Mutating a nanobody against TusB

The surface this nanobody covers is a largely hydrophobic helical face, edged with charged residues and flanked by strands and loops. It belongs to the sulfurtransferase complex subunit TusB from Nitrospirota. Every structure here is computed rather than measured, and each change in binding is a prediction, read from how a model scores the interface.

Target: MKRILHILKRKDDAGAVEVIRAQAESNEVTVLLIQEAVDLELQGMKAKVVALAEDAKNQKAFHPQIGYKEMLDYILDSETVVTW

Starting nanobody, numbered sequentially along the chain: EVQLVESGGGLVQAGGSLRLFCAASGFDVSNSIMAWLRQAPGKRREWVALITPAGNTEYADSVKDRFTISRDNAKNTVSLQMNSLKPEDTAIYFCARLLSNVVLLWGQGTQVTVSS

Folding the sequences together gives this model.
Amino acid sequence: MKRILHILKRKDDAGAVEVIRAQAESNEVTVLLIQEAVDLELQGMKAKVVALAEDAKNQKAFHPQIGYKEMLDYILDSETVVTW
Amino acid sequence: EVQLVESGGGLVQAGGSLRLFCAASGFDVSNSIMAWLRQAPGKRREWVALITPAGNTEYADSVKDRFTISRDNAKNTVSLQMNSLKPEDTAIYFCARLLSNVVLLWGQGTQVTVSS
């Protein structure tokens, strides 16, 4: 079981979401939503999903918001980081 | 080709100061989230300071009010002014770029050793 961080930038990357969903079944996965992806709603996923607050301002977010400090903590604590 | 080269490390007495420099090539530091990380012997790498494209800065609690990150867009450099240094600040310091084609890119690092 690995600690994996996935960073999503786009709302419409269904391929990325499928990969993340599959990995979350057997790994400890965190998903960080940035840029256009910050208002994406990911349901039915066995992953911790967070959005970058700087990118989510002026919008209601479906997921908890984090700052750059927490983002760096996730990056440094993860064994693998993937950006989409 | 993207590269980050750290410099300015060395041996300094506790209470002293050092200024670290990071020379970037292959991208503009003004358009990136830039950070300083450090790794002490036997410890995990930790972040120290960051600066956003807008110029906003954030610091780890352990260095707040002692360290200052700054950026020189004309020279394409990022620097870290370290004041009131303590032995626990001894580490290899890395300049890092966040959220580009690579999630986190850092250089080879520069050693900072703080003696009592």

At the outset, binder residues Ile33, Leu50 and Thr52 gather around target Tyr68. Framework Trp47 lies across target Lys69, Leu72 and Leu76 and hydrogen-bonds to Asp73, while CDR3 reaches target Ile7, Met71, Leu72 and Ile75. All mutations are in the binder, and each variant is built on and compared with the incumbent, the best design so far.

L99R is inferior to the starting design by the score. Leu99, in CDR3, rests against target Met71, and with arginine there the model cannot place the binder reliably. A long, positively charged side chain is plausibly a poor neighbour for that methionine.

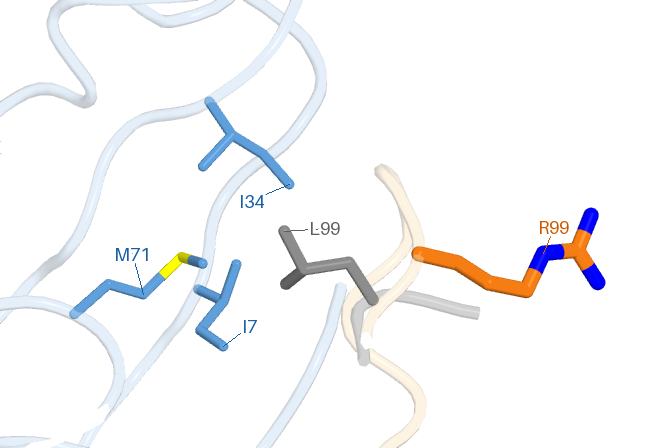
L99R near target Ile7, Ile34 and Met71, with the old side chain gray, the new one orange and target residues blue. Throughout, dashed lines are the polar contacts of just the one model drawn; the description keeps to bonds found in a majority of the models.

A35L/L98K/L99M is far inferior. In the incumbent, Ala35 of CDR1 grazes target Leu72, Leu98 leans on the same leucine, and Leu99 meets Met71. The variant has no dependable pose. Crowding at 35 or a charge at 98 could each be responsible, but the mutations cannot be separated.

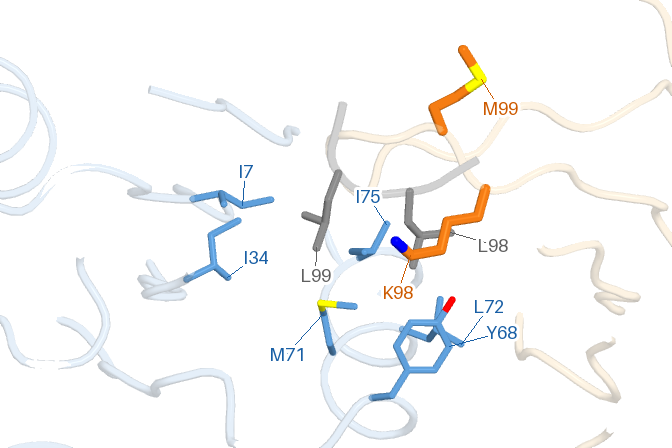
L98K and L99M near target Tyr68, Met71, Leu72 and Ile75.

L98M alone also scores as inferior. The contact with target Leu72 gives way to an uncertain placement of the binder. Since methionine is hydrophobic too, the position may need the compact, branched shape of leucine.

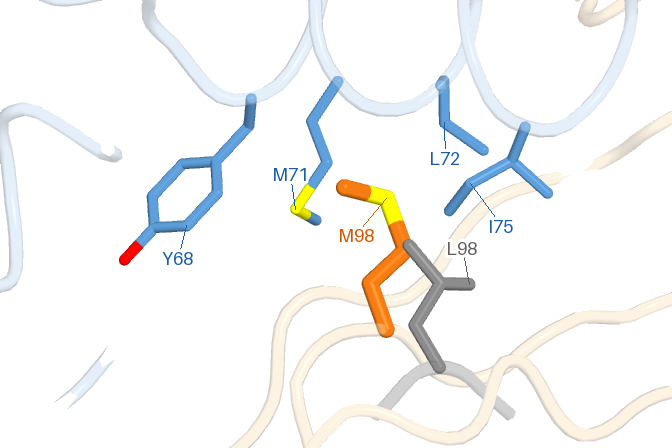
L98M beside target Tyr68, Met71, Leu72 and Ile75.

E58D leaves the score about level, and the incumbent stays. Glu58 in CDR2 lies against target Lys69, which the shorter aspartate only brushes. Binder Asp61 forms a salt bridge with that lysine, perhaps making up the difference.

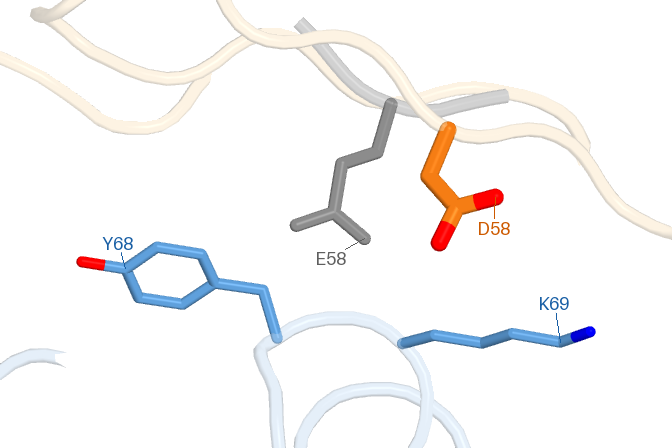
E58D beside target Tyr68 and Lys69.

V103I makes no real difference. Val103 in CDR3 sits among target Ile7, Ile75, Val81 and Thr83, whereas the isoleucine holds no consistent contact. Losing so much at no cost suggests that this patch contributes little to predicted binding.

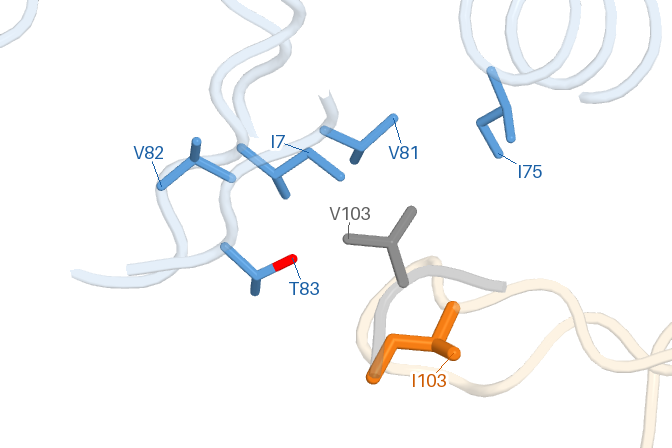
V103I near target Ile7, Ile75, Val81 and Thr83.

A35F/L50P/Y59M is inferior by the score. It replaces Leu50, which lies against target Tyr68, and two residues that lightly touch the target, Ala35 at Leu72 and Tyr59 at Lys69. No reliable complex emerges. Proline could distort the strand leading into CDR2 and phenylalanine could be too bulky, though neither is tested alone.

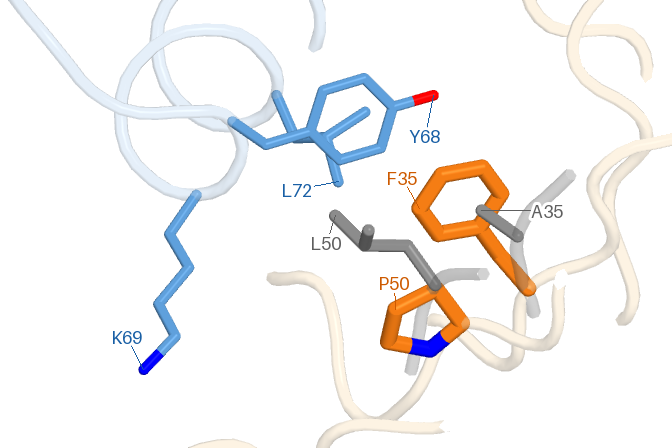
L50P and A35F near target Tyr68, Lys69 and Leu72.

With L50E, the score is far inferior. The leucine against target Tyr68 becomes a carboxylate, and the binder's position becomes uncertain. Target Lys69 is nearby, but the likely cost of burying a charge seems to outweigh any attraction.

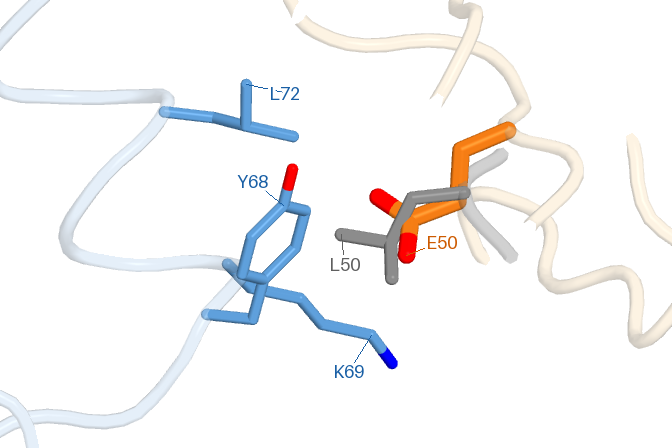
L50E beside target Tyr68, Lys69 and Leu72.

L50Y/L98R/L99N is far inferior as well. The three leucines meet target Tyr68, Leu72 and Met71 respectively, and without them the model finds no convincing arrangement. Two hydrophobic CDR3 side chains turn polar at once, although this variant alone cannot assign blame.

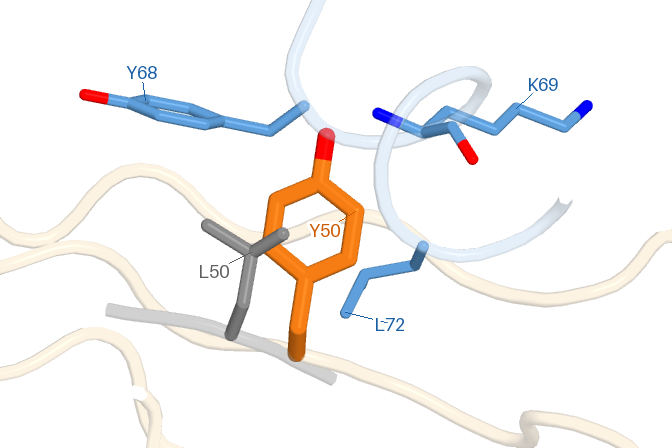
L50Y, from the triple variant, beside target Tyr68, Lys69 and Leu72.

S100T is on a par with the incumbent and is not kept. Ser100 in CDR3 skims target Lys9, while Thr100 makes a backbone hydrogen bond to Gln35, and binder Val102 settles against target Ile7, Ile34 and Met71. Meanwhile, binder Glu58, Leu98 and Leu99 lose their contacts with Lys69, Leu72 and Met71. The gains and losses appear to cancel.

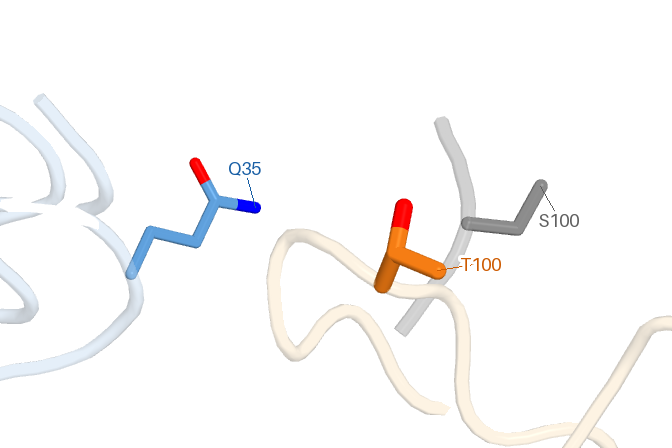
S100T near target Gln35, with the old binder laid onto the new pose.

The score rates L98F/L99F/S100A inferior. The old residues touch target Leu72, Met71 and, lightly, Lys9, but the new ones yield no trustworthy pose. All three replacements are nonpolar, so hydrophobicity is apparently not enough, and two aromatic rings may simply not fit.

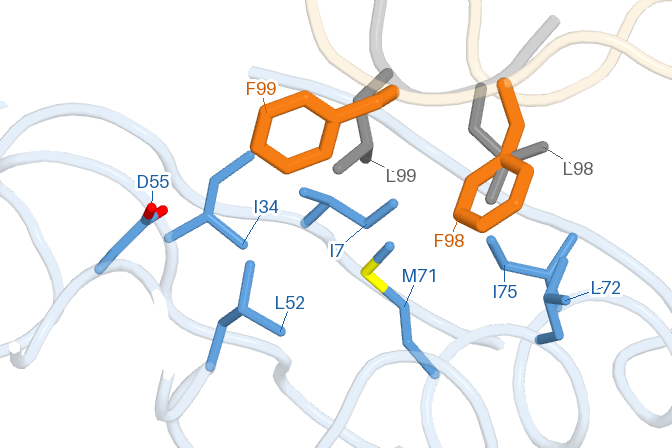
L98F and L99F near target Ile7, Ile34, Met71, Leu72 and Ile75.

E58Y comes out inferior. It removes the acid beside target Lys69 and leaves the docking unresolved. Given that aspartate is tolerated, either the lost negative charge or the bulk of the ring could be the cause.

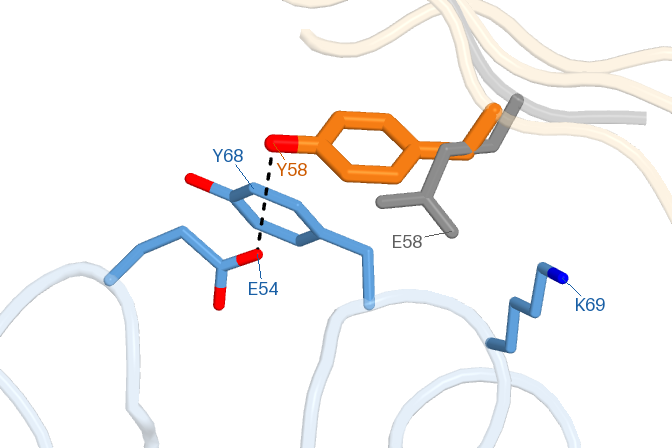
E58Y near target Glu54, Tyr68 and Lys69.

L50Y by itself scores about the same as the incumbent, which is still the starting design. Tyrosine keeps the contact with target Tyr68 and adds one with Leu72. Position 50 thus seems to accept a large uncharged side chain, which points to L98R, L99N or both as the trouble in the earlier triple variant.

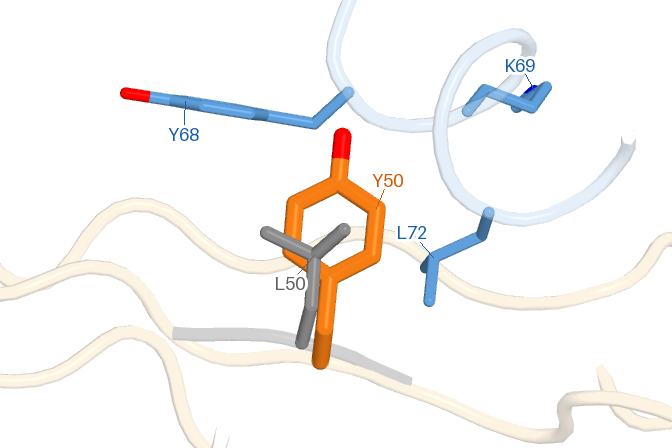
L50Y beside target Tyr68, Lys69 and Leu72.

T52V is effectively a tie and is set aside. Threonine and valine have nearly the same shape, and both rest on target Tyr68, so the hydroxyl at this CDR2 position appears dispensable.

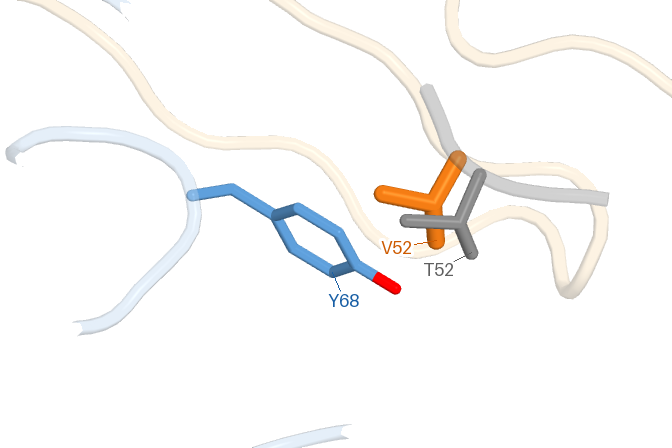
T52V beside target Tyr68.

I33E is far inferior by the score. Ile33 in CDR1 presses on target Tyr68, and with glutamate the model no longer settles on a pose. As at position 50, the likely problem is a charge where the ring needs nonpolar cover.

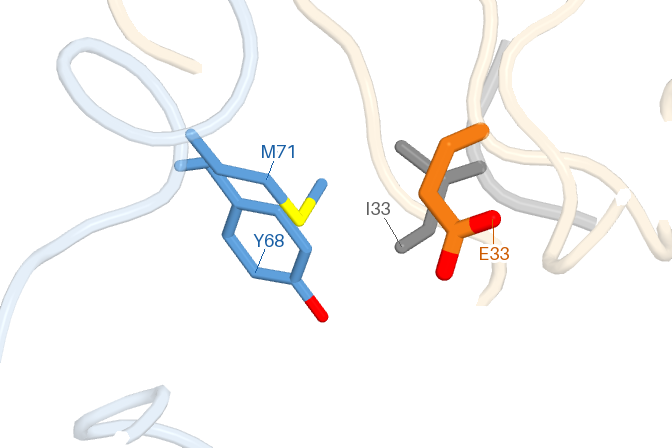
I33E near target Tyr68 and Met71.

T52D/N101D/V102G is far superior and becomes the incumbent. Asp52 touches target Tyr68 more lightly than threonine does. In CDR3, Asn101 and Val102 have no lasting contacts, whereas Asp101 brushes target Ile7, Lys9, Ile34, Gln35 and Thr83, and Gly102 brushes Ile7, Ile34, Met71 and Ile75.

The effects spread further. Binder Ser100 gains a backbone hydrogen bond to target Gln35, Leu50 reaches Lys69 and Leu104 reaches Leu72, while binder Glu58, Leu99 and Val103 let go of Lys69, Met71 and Ile7. Glycine may let the loop reseat with an acid near Lys9, but the credit belongs to the three mutations together.

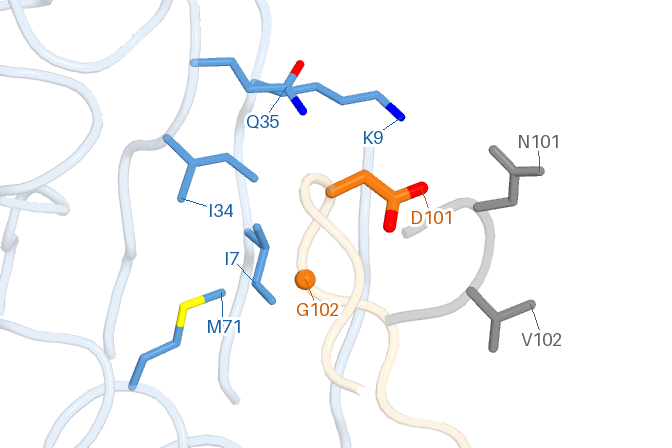
N101D and V102G near target Ile7, Lys9, Ile34, Gln35 and Met71, with the old binder laid onto the new pose.

On this new background, L99D is superior by the score and is carried forward. Neither leucine nor aspartate now has a stable target contact at 99, but binder Asp101 closes on target Lys9 and hydrogen-bonds to Gln35. The benefit is probably indirect, through the conformation or charge of the loop. The earlier L99R introduces the opposite charge, in a design where this position still touches Met71.

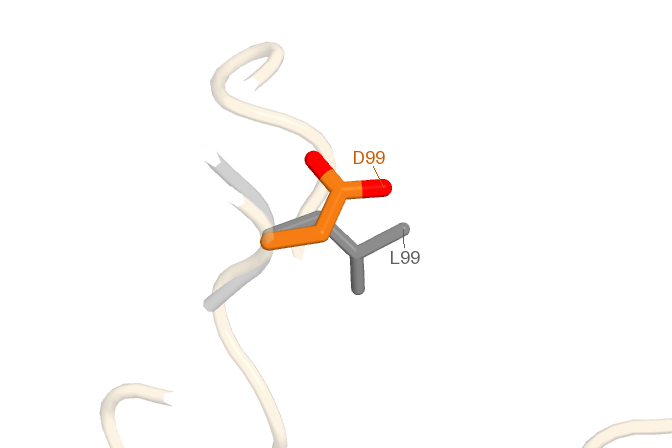
L99D, with no target residue close enough to be drawn.

V103I, tried on this incumbent, leaves the score essentially unchanged and is not adopted. Val103 no longer has a persistent contact, and isoleucine picks up target Thr83. Once again, contact from this position seems to count for little.

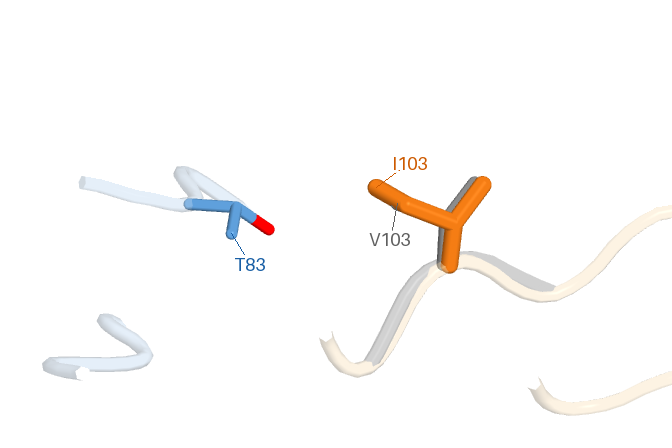
V103I beside target Thr83.

I33V proves superior and joins the incumbent. Valine stays against target Tyr68, and binder Asp52 now rests on the ring too, while framework Arg44 loses a hydrogen bond to the backbone of target Asp77. Trimming one carbon may let the tyrosine sit more snugly while keeping the nonpolar cover that glutamate cannot supply.

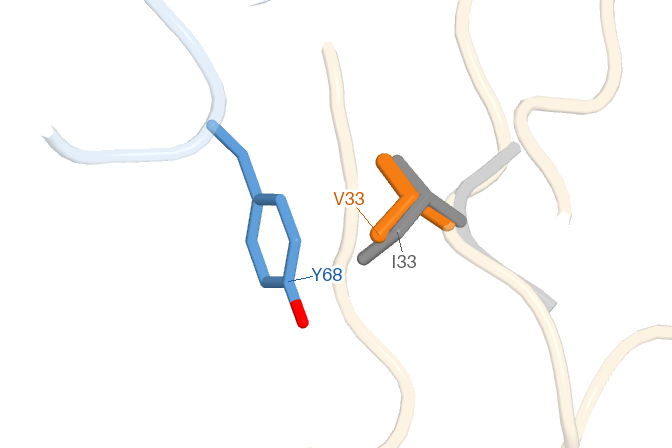
I33V beside target Tyr68.

A35N is far inferior by the score. Asparagine makes fuller contact with target Leu72 than alanine does, but binder Trp47 loses its hydrogen bond to Asp73 and its contact with Leu76, and Leu50 loses Lys69. The larger, polar side chain seems to prop the surfaces apart. Both earlier variants that enlarge position 35 also lose, though with other mutations present.

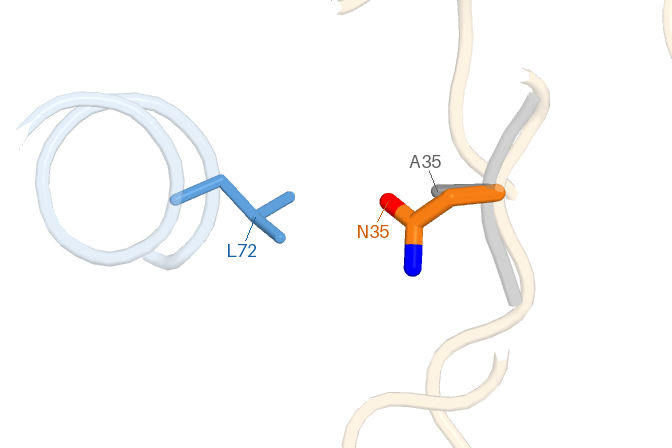
A35N beside target Leu72.

The best design is therefore I33V/T52D/L99D/N101D/V102G. It is far superior to the start by the score, and its interface is predicted with confidence.

Final nanobody: EVQLVESGGGLVQAGGSLRLFCAASGFDVSNSVMAWLRQAPGKRREWVALIDPAGNTEYADSVKDRFTISRDNAKNTVSLQMNSLKPEDTAIYFCARLDSDGVLLWGQGTQVTVSS

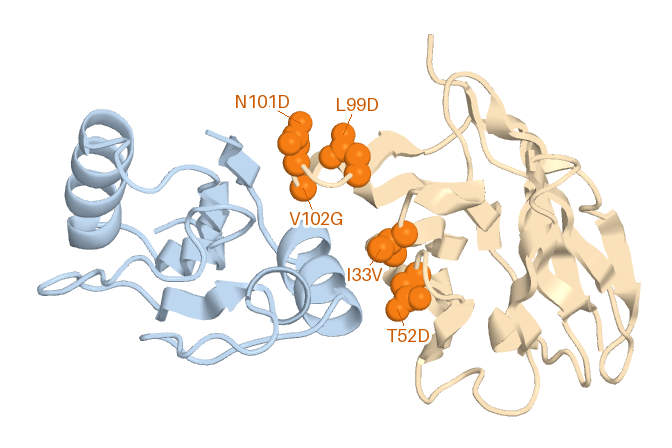
The whole final complex, with the target pale blue, the binder pale orange and the side chains that differ from the start as orange spheres.

What the predictions favor against TusB is close-fitting nonpolar cover for the helix. Target Tyr68 is best served by a small branched hydrophobe at binder position 33 and leucine at 50, where tyrosine is also tolerated. Binder Leu98 covers target Met71 and Leu72, and Leu104 covers Leu72, Ile75 and Leu76. From the framework, Leu37 meets target Leu76, and Trp47 spans Lys69, Leu72 and Leu76 while hydrogen-bonding to Asp73, although these two and Leu104 are never varied.

Beside the helix, the predictions favor a polar CDR3, with aspartate at 99, glycine at 102, the Ser100 backbone bonded to target Gln35, and Asp101 forming a salt bridge with Lys9 and a hydrogen bond with Gln35. Asp101 and Gly102 are supported only as a set with Asp52, which lies against target Tyr68. The predictions disfavor glutamate at 33 or 50, anything tried that is larger than alanine at 35 and, on the starting background, tyrosine at 58, arginine at 99 or even a mild replacement for Leu98.